Recognition of an MmcQ/YjbR family protein by a helical minibinder

A tryptophan carried on a loop was the landmark of this site on the target, a bacterial DNA-binding protein of the MmcQ/YjbR family. All structures here were predicted, and every outcome was computed from them, not measured.

Target sequence: MTINELRILCLSLPGTHEKLTWGDGEHDGDVTFRVKDRIYLITGPDGGRASIRTSIDQQAELMDAFPDAFSSAPYVGRFGWVSVKLDLLDPELIRGVIEGAWRRTAPKAIVAEFDAARR

Starting binder, 84 residues: GKKELLEAMLKQLSDAVDEFGSSDMEPDPEFIFGMMRAIEAFQRTGSYDIALLRLKNLYNAPVNEFSKRVIKKTYKIVEEFKNQ

Structure prediction before any mutation:
């Protein structure tokens, strides 16, 4: 999955906005994707890797199944965040992980409306 | 020196992450990633002023009250090293 495809996917999820974060005016920040201003995905300035919110159980499963692509994110990994190499994985797998991150982060009412509209 | 400051900043982040993990407080990823970036910027540049700027910006970000206290403490530590 490319960075542009990732951006399109995130922005298609209800309530998601992107924000350039942790810059200092002379250096680029990270692009963050947020719902109700809560971060669920972060990309670095070069792309290719993303940090994504998962559950502890999902993190363990992904790292076991795809150890070359998924690793525990520094510091936040103990809370279920993964670091992922986007080029190493089937796009449909990444889509599922990203939608899961959004579901974990978004208010339940927003998720319920999304699910109802998809019926 | 600068090595000692880097170690002090890393300790503030590590202690805060331990507090998130050992309490009912929700982890604050805005703070955690912001602190990581401030530390990385100091490690790369050696600039007290860049570290102070990033900490000031992070203090004004949507971080929780515990995170604000850690940022403020870290800011004072950087100031002390800068003024030595």
């Amino acid at each position: 999955m490319t960075i542009n495809e990732l951006r399109i996917l995130c922005l298609s999820l209800p309530g998601t906005h992107e924000k350039l974060t942790w810059g200092d005016g002379e250096h680029d920040g990270d692009v963050t994707f947020r719902v109700k201003d809560r971060i669920y995905l972060i990309t670095g300035p070069d792309g290719g890797r993303a940090s994504i919110r998962t559950s502890i159980d999902q993190q363990a499963e992904l790292m076991d199944a795809f150890p070359d692509a998924f690793s525990s994110a520094p510091y936040v990994g103990r809370f279920g965040w993964v670091s992922v190499k986007l080029d190493l994985l089937d796009p449909e797998l990444i889509r599922g992980v990203i939608e899961g991150a959004w579901r974990r982060t978004a208010p339940k009412a927003i998720v319920a409306e999304f699910d109802a509209a998809r019926r | 020196g600068k090595k000692e400051l880097l170690e002090a900043m890393l300790k503030q982040l590590s202690d805060a992450v331990d507090e998130f993990g050992s309490s009912d407080m929700e982890p604050d990823p805005e703070f955690i990633f912001g602190m990581m970036r401030a530390i990385e910027a100091f490690q790369r540049t050696g600039s007290y002023d860049i570290a102070l700027l990033r900490l000031k910006n992070l203090y004004n970000a949507p971080v929780n009250e515990f995170s604000k206290r850690v940022i403020k403490k870290t800011y004072k530590i950087v100031e002390e090293f800068k003024n030595q």

The binder's second and third helices met this tryptophan, target Trp22, while its first helix lay against target Tyr75, Arg78 and Phe79. The second helix also covered a hydrophobic patch formed by target Ile39, Ile42, Val76 and Trp81. Each mutant of the binder was made from, and compared with, the best design so far.

1. Gly34Val, Arg37Lys and Pro62Lys were made together. In the second helix, Gly34 had grazed target Trp22, while Arg37 lay against it and paired with target Asp30; Pro62, in a loop, had skirted target Arg34 and Asp37. The modelled interface deteriorated sharply. Val34 reached the tryptophan, but Lys37 kept only the salt bridge, and binder Glu30 lost its backbone hydrogen bond to target Trp22. Crowding around the tryptophan was a possible cause.

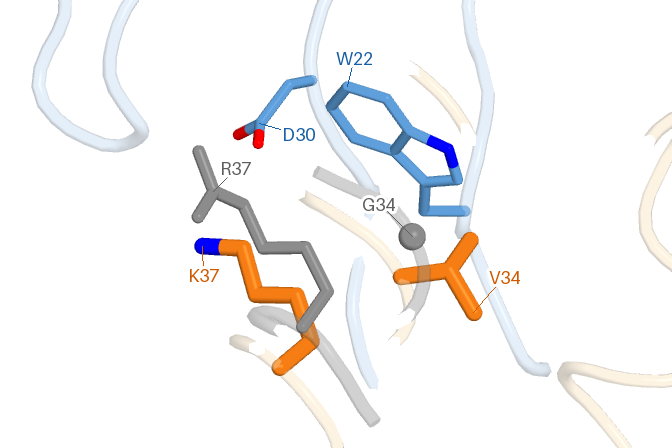
Arg37Lys and Gly34Val, with old side chains in gray, new ones in orange, and target Trp22 and Asp30 in blue. Each close-up shows one of several predicted models, with close polar atoms joined by dashes; the discussion ignores those that don't recur across predictions.

2. Pro29Ile replaced a proline early in the second helix that had rested on target Trp81. The substitution was predicted to be beneficial and was carried forward. Ile29 touched target Ile39 and Val76 as well as Trp81. Its branched side chain probably filled the hydrophobic patch better, outweighing lost contacts such as that of binder Phe33 with target Trp81.

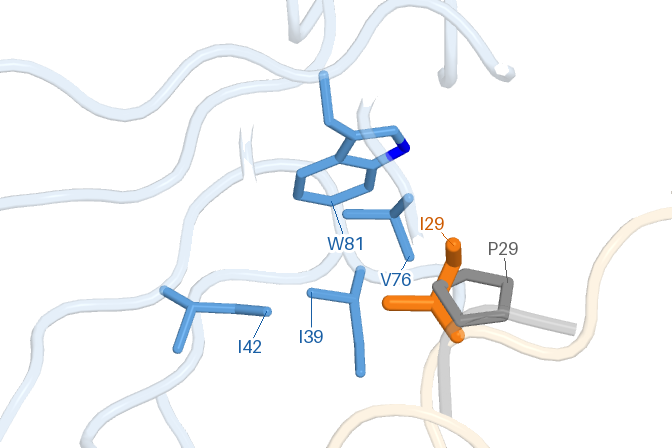
Pro29Ile with target Ile39, Ile42, Val76 and Trp81.

3. Gly21Met, in the first helix, accompanied Ile32Phe and Phe33Leu in the second. Gly21 had brushed target Arg78 and Phe79, Ile32 had met target Val76, and Phe33 had spanned target Trp22, Ile42, Ser51 and Val76. The mutant was expected to reduce affinity greatly. Met21 and Phe32 both pressed on target Phe79, but binder Val17 left target Tyr75, and Ile29 left target Ile39. The added bulk may have unseated the helices.

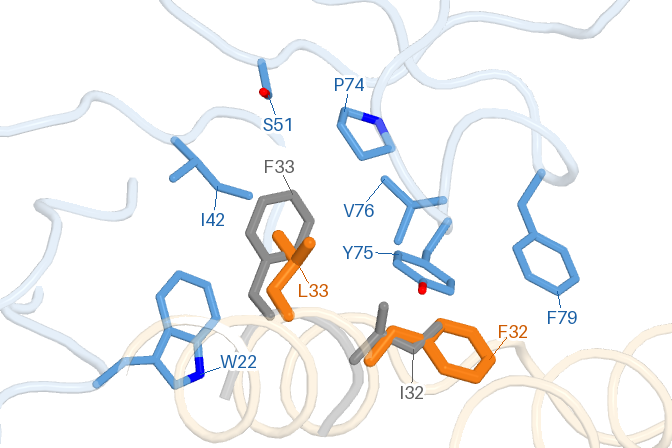
Phe33Leu and Ile32Phe with target Trp22, Ile42, Val76 and Phe79.

4. Leu13Met, Phe20Tyr and Glu26Pro altered the first helix and the following loop. Leu13 had lain on target Tyr75 and Phe20 on target Phe79, while Glu26 had paired with target Arg38. The combination was predicted to be harmful. Tyr20 kept the aromatic contact, but Met13 scarcely reached its partner and Pro26 made no lasting contact. Either loss could have contributed.

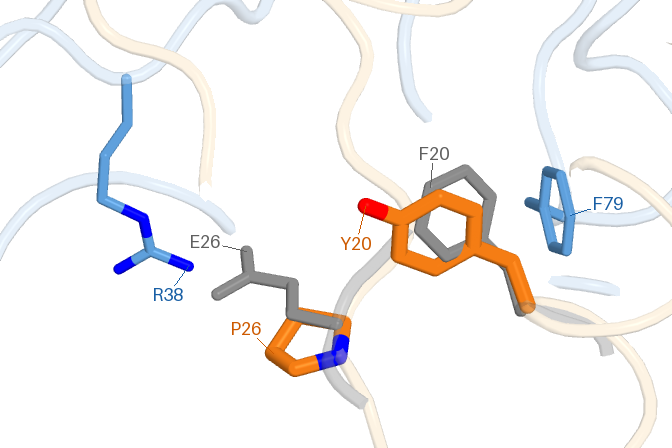
Phe20Tyr and Glu26Pro beside target Arg38 and Phe79.

5. Gly21Ala added a methyl group where glycine had only skimmed target Arg78 and Phe79. It was predicted to be neutral and was not kept. Ala21 settled against target Phe79, apparently too small a gain to matter alone.

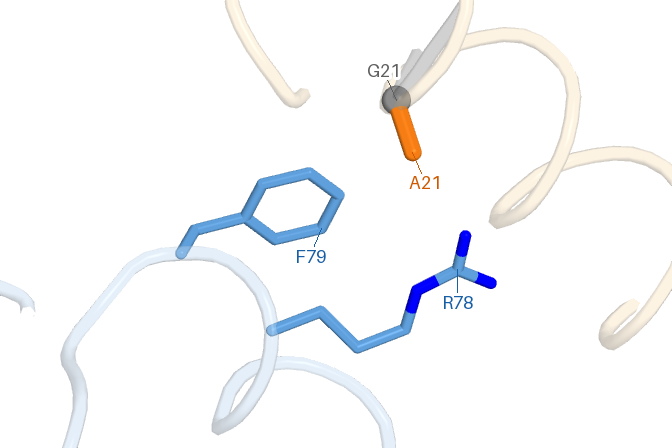
Gly21Ala beside target Arg78 and Phe79.

6. Gly21Trp, Glu26Asp and Glu30Leu replaced the same glycine and two glutamates, which had formed salt bridges with target Arg38 and Arg34, respectively. The modelled interface was about as good as before, and the mutant was set aside. Both bridges disappeared, while Trp21 covered target Arg78 and Phe79, and Leu30 met target Trp22 and Ile39. New packing may have offset the lost charge pairs.

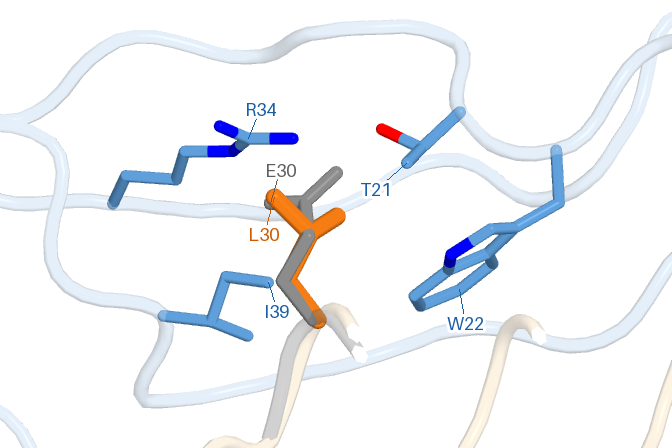
Glu30Leu with target Thr21, Trp22, Arg34 and Ile39.

7. Asp18Val, Phe20Arg and Met36Arg changed residues that had engaged target Arg78, Phe79 and Tyr75, respectively. Together they were expected to hurt. Arg36, in the second helix, lay along target Pro74 and Tyr75, but Val18 could not form the former salt bridge and Arg20 hardly reached target Phe79. Added positive charge near target Arg78 may also have been unfavorable.

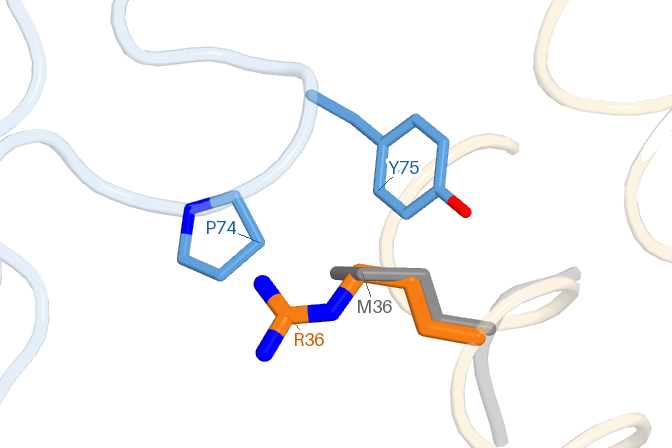
Met36Arg beside target Pro74 and Tyr75.

8. Ile29Tyr put an aromatic ring where isoleucine had contacted target Ile39, Val76 and Trp81. It was predicted to be harmless, but offered no advantage, so Ile29 stayed. Tyr29 exchanged target Ile39 for Phe79 and kept the other two partners, suggesting that the patch accepted large side chains of different shapes.

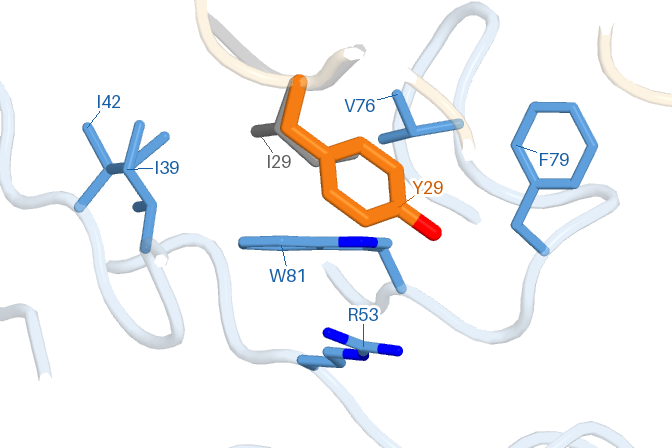
Ile29Tyr with target Ile39, Val76, Phe79 and Trp81.

9. Glu26Trp removed the loop carboxylate that had paired with target Arg38. This single substitution was predicted to be deleterious. Trp26 leaned on target Arg53 instead, which apparently did not repay the lost salt bridge. Mutant 6 had tolerated the same loss, perhaps because it added packing elsewhere.

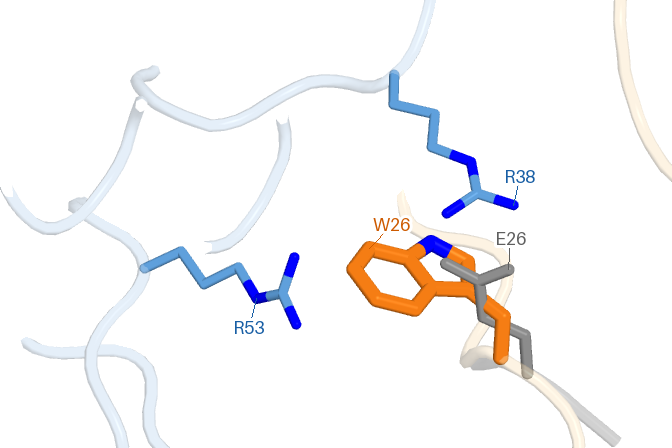
Glu26Trp with target Arg38 and Arg53.

10. Met36Gln placed an amide where methionine had rested on target Tyr75. Predicted affinity was essentially unchanged, and the mutant was not adopted. Gln36 lay on the same ring, so this contact seemed not to require a wholly nonpolar side chain.

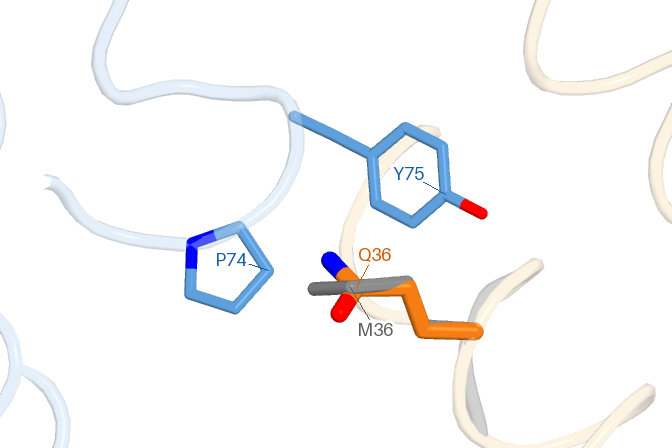
Met36Gln beside target Pro74 and Tyr75.

11. Gly21Ala and Met36Gln returned, near target Phe79 and Tyr75, together with Phe33Val, which removed a ring that had touched target Trp22, Ile42, Ser51 and Val76. The modelled interface improved, and all three were kept. Val33 retained only the tryptophan, Gln36 stayed on target Tyr75, and both Ala21 and binder Ile32 now met target Phe79. A smaller residue 33 may have let the helices seat better. The other two substitutions had been neutral singly, but valine was never tested alone, so the gain belonged to the combination.

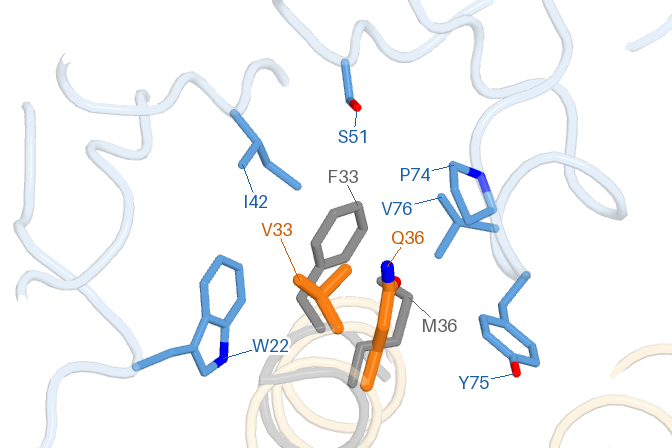
Phe33Val and Met36Gln with target Trp22, Ile42, Tyr75 and Val76.

12. Leu10Lys, Ala61Lys and Asn64Gln lay at the periphery. Leu10, in the first helix, had grazed target Tyr75, and the two loop residues had made no persistent contact. The mutant was expected to enhance affinity and became the best design so far. Lys10 still only grazed the tyrosine, Lys61 brushed target Thr21 and Trp22, and Gln64 stayed clear. These contacts did not explain the gain.

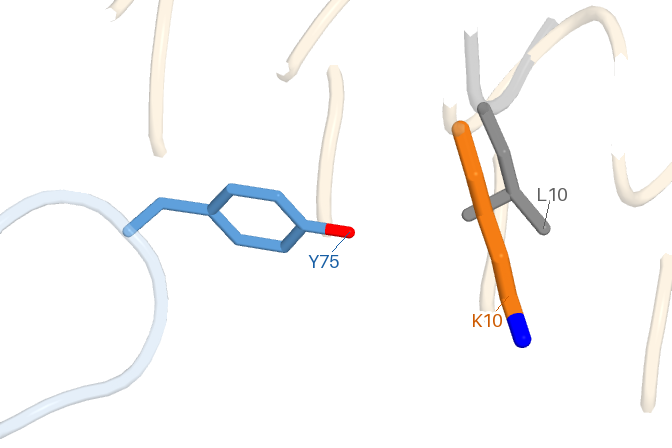
Leu10Lys near target Tyr75.

13. Gly34Trp was combined with Ile50Asn and Asn57Tyr in the third helix. The old residues had lightly touched target Trp22, Asp24 and Gly23, respectively. The modelled interface deteriorated. Asn50 and Tyr57 found no stable partner. Trp34 lay against target Trp22, which lost its packing with binder Arg37 and its hydrogen bond with binder Arg54. The new ring may have displaced more useful interactions.

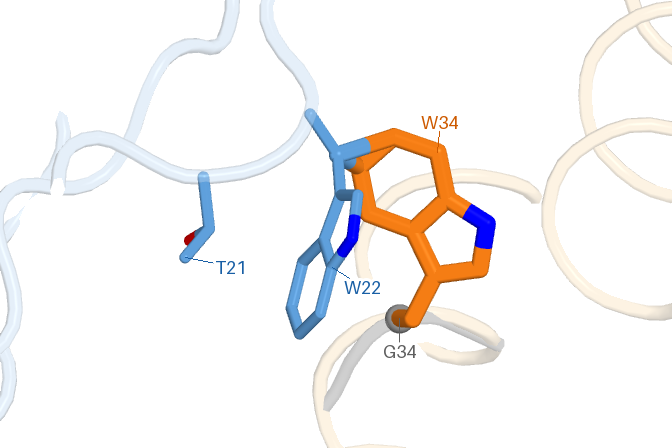
Gly34Trp beside target Thr21 and Trp22.

14. Glu30Leu, now alone, replaced the second-helix glutamate that had paired with target Arg34 and hydrogen-bonded through its backbone to target Trp22. It was predicted to be neutral, and Glu30 stayed. Leu30 preserved the backbone bond and packed against target Trp22 and Ile39, although binder Ile29 lost the latter. Nonpolar contact seemed an even trade for the salt bridge.

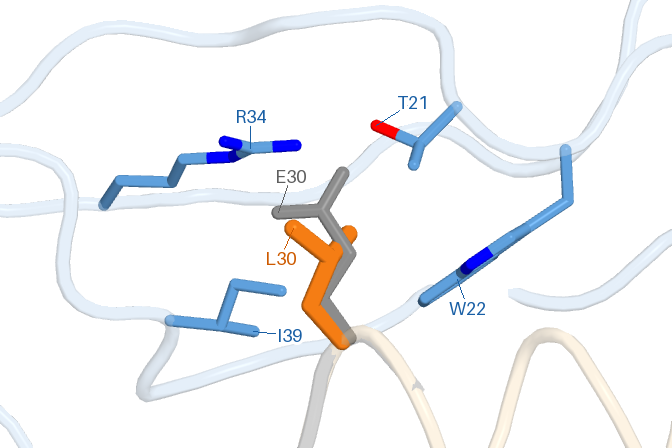
Glu30Leu among target Thr21, Trp22, Arg34 and Ile39.

15. Asp18Glu, Gln43Lys and Arg54Met changed one residue in each helix. Asp18 had paired with target Arg78, Gln43 had no regular partner, and Arg54 had bound target Asp24 and the backbone of target Trp22. The mutant was expected neither to help nor to hurt and was not retained. Glu18 kept its salt bridge, Lys43 stayed clear, and Met54 merely packed against target Asp24. New hydrogen bonds from binder Glu30 to target Thr21 and Trp22 may have compensated.

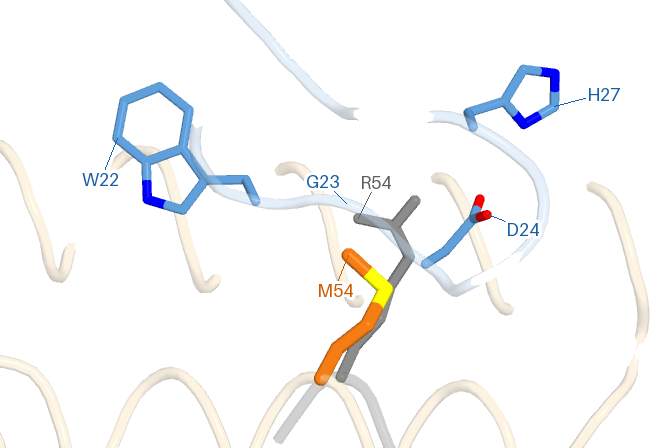
Arg54Met with target Trp22, Gly23, Asp24 and His27.

16. Leu13Arg, Gly34Leu and Gln36Ile replaced two partners of target Tyr75 and the glycine beside target Trp22. The set was predicted to be strongly deleterious. Ile36 held the tyrosine, but Arg13 scarcely touched it and binder Val17 lost it. Leu34 met the tryptophan, whose hydrogen bonds with binder Glu30 and Arg54 both vanished. Disturbing both aromatic residues at once may have accounted for the severity.

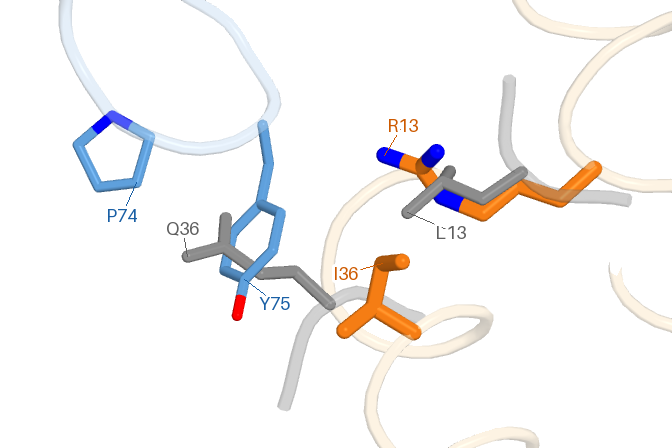
Gln36Ile and Leu13Arg beside target Pro74 and Tyr75.

17. Leu13Ile came with Arg54Tyr and Leu58Trp in the third helix. Leu13 had rested on target Tyr75, Arg54 had bound target Asp24 and Trp22, and Leu58 had skimmed that tryptophan. The mutant was expected to reduce affinity. Ile13 kept its contact, Tyr54 hydrogen-bonded to target Asp24, and Trp58 covered target Thr21 and Trp22. However, the arginine's salt bridge and bond to the target backbone were gone, and binder Ile29 left target Ile39. Two large rings may have fitted this loop poorly.

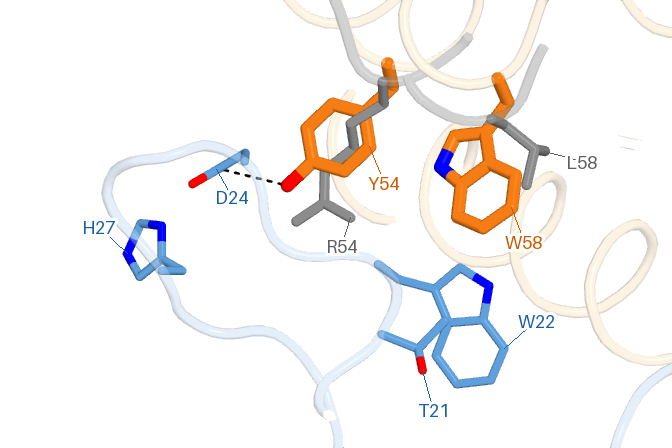
Arg54Tyr and Leu58Trp with target Thr21, Trp22, Asp24 and His27.

The best design overall was mutant 12, carrying Leu10Lys, Gly21Ala, Pro29Ile, Phe33Val, Met36Gln, Ala61Lys and Asn64Gln. Its interface was modelled with confidence and was predicted to be far better than that of the starting binder.

Final sequence: GKKELLEAMKKQLSDAVDEFASSDMEPDIEFIVGMQRAIEAFQRTGSYDIALLRLKNLYNKPVQEFSKRVIKKTYKIVEEFKNQ

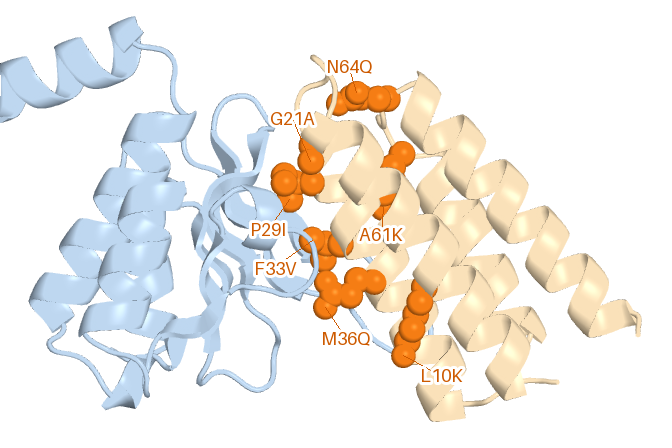
The final complex, with the target in pale blue, the binder in pale orange, and side chains that differ from the start as orange spheres.

The predictions favored a hydrophobic center of well-matched size. On the binder, this meant isoleucine or tyrosine at 29 against target Val76 and Trp81, with Leu13, Val17, Phe20, Ala21 and Ile32 around target Tyr75 and Phe79. Valine sufficed at 33 alongside Ala21 and Gln36. Every mutant that replaced Leu13 fared worse, although each carried other substitutions.

Around this center, the favored design paired binder Asp18, Glu26, Glu30, Arg37 and Arg54 with target Arg78, Arg38, Arg34, Asp30 and Asp24, respectively. Position 30 also accepted leucine, and methionine at 54 was tolerated in one combination, whereas Glu26 seemed worth keeping unless its loss was offset. Finally, the predictions favored leaving room for target Trp22 by retaining binder Gly34. Larger residues there were never tested alone, but each came with a lost hydrogen bond to the tryptophan and a poorer modelled interface.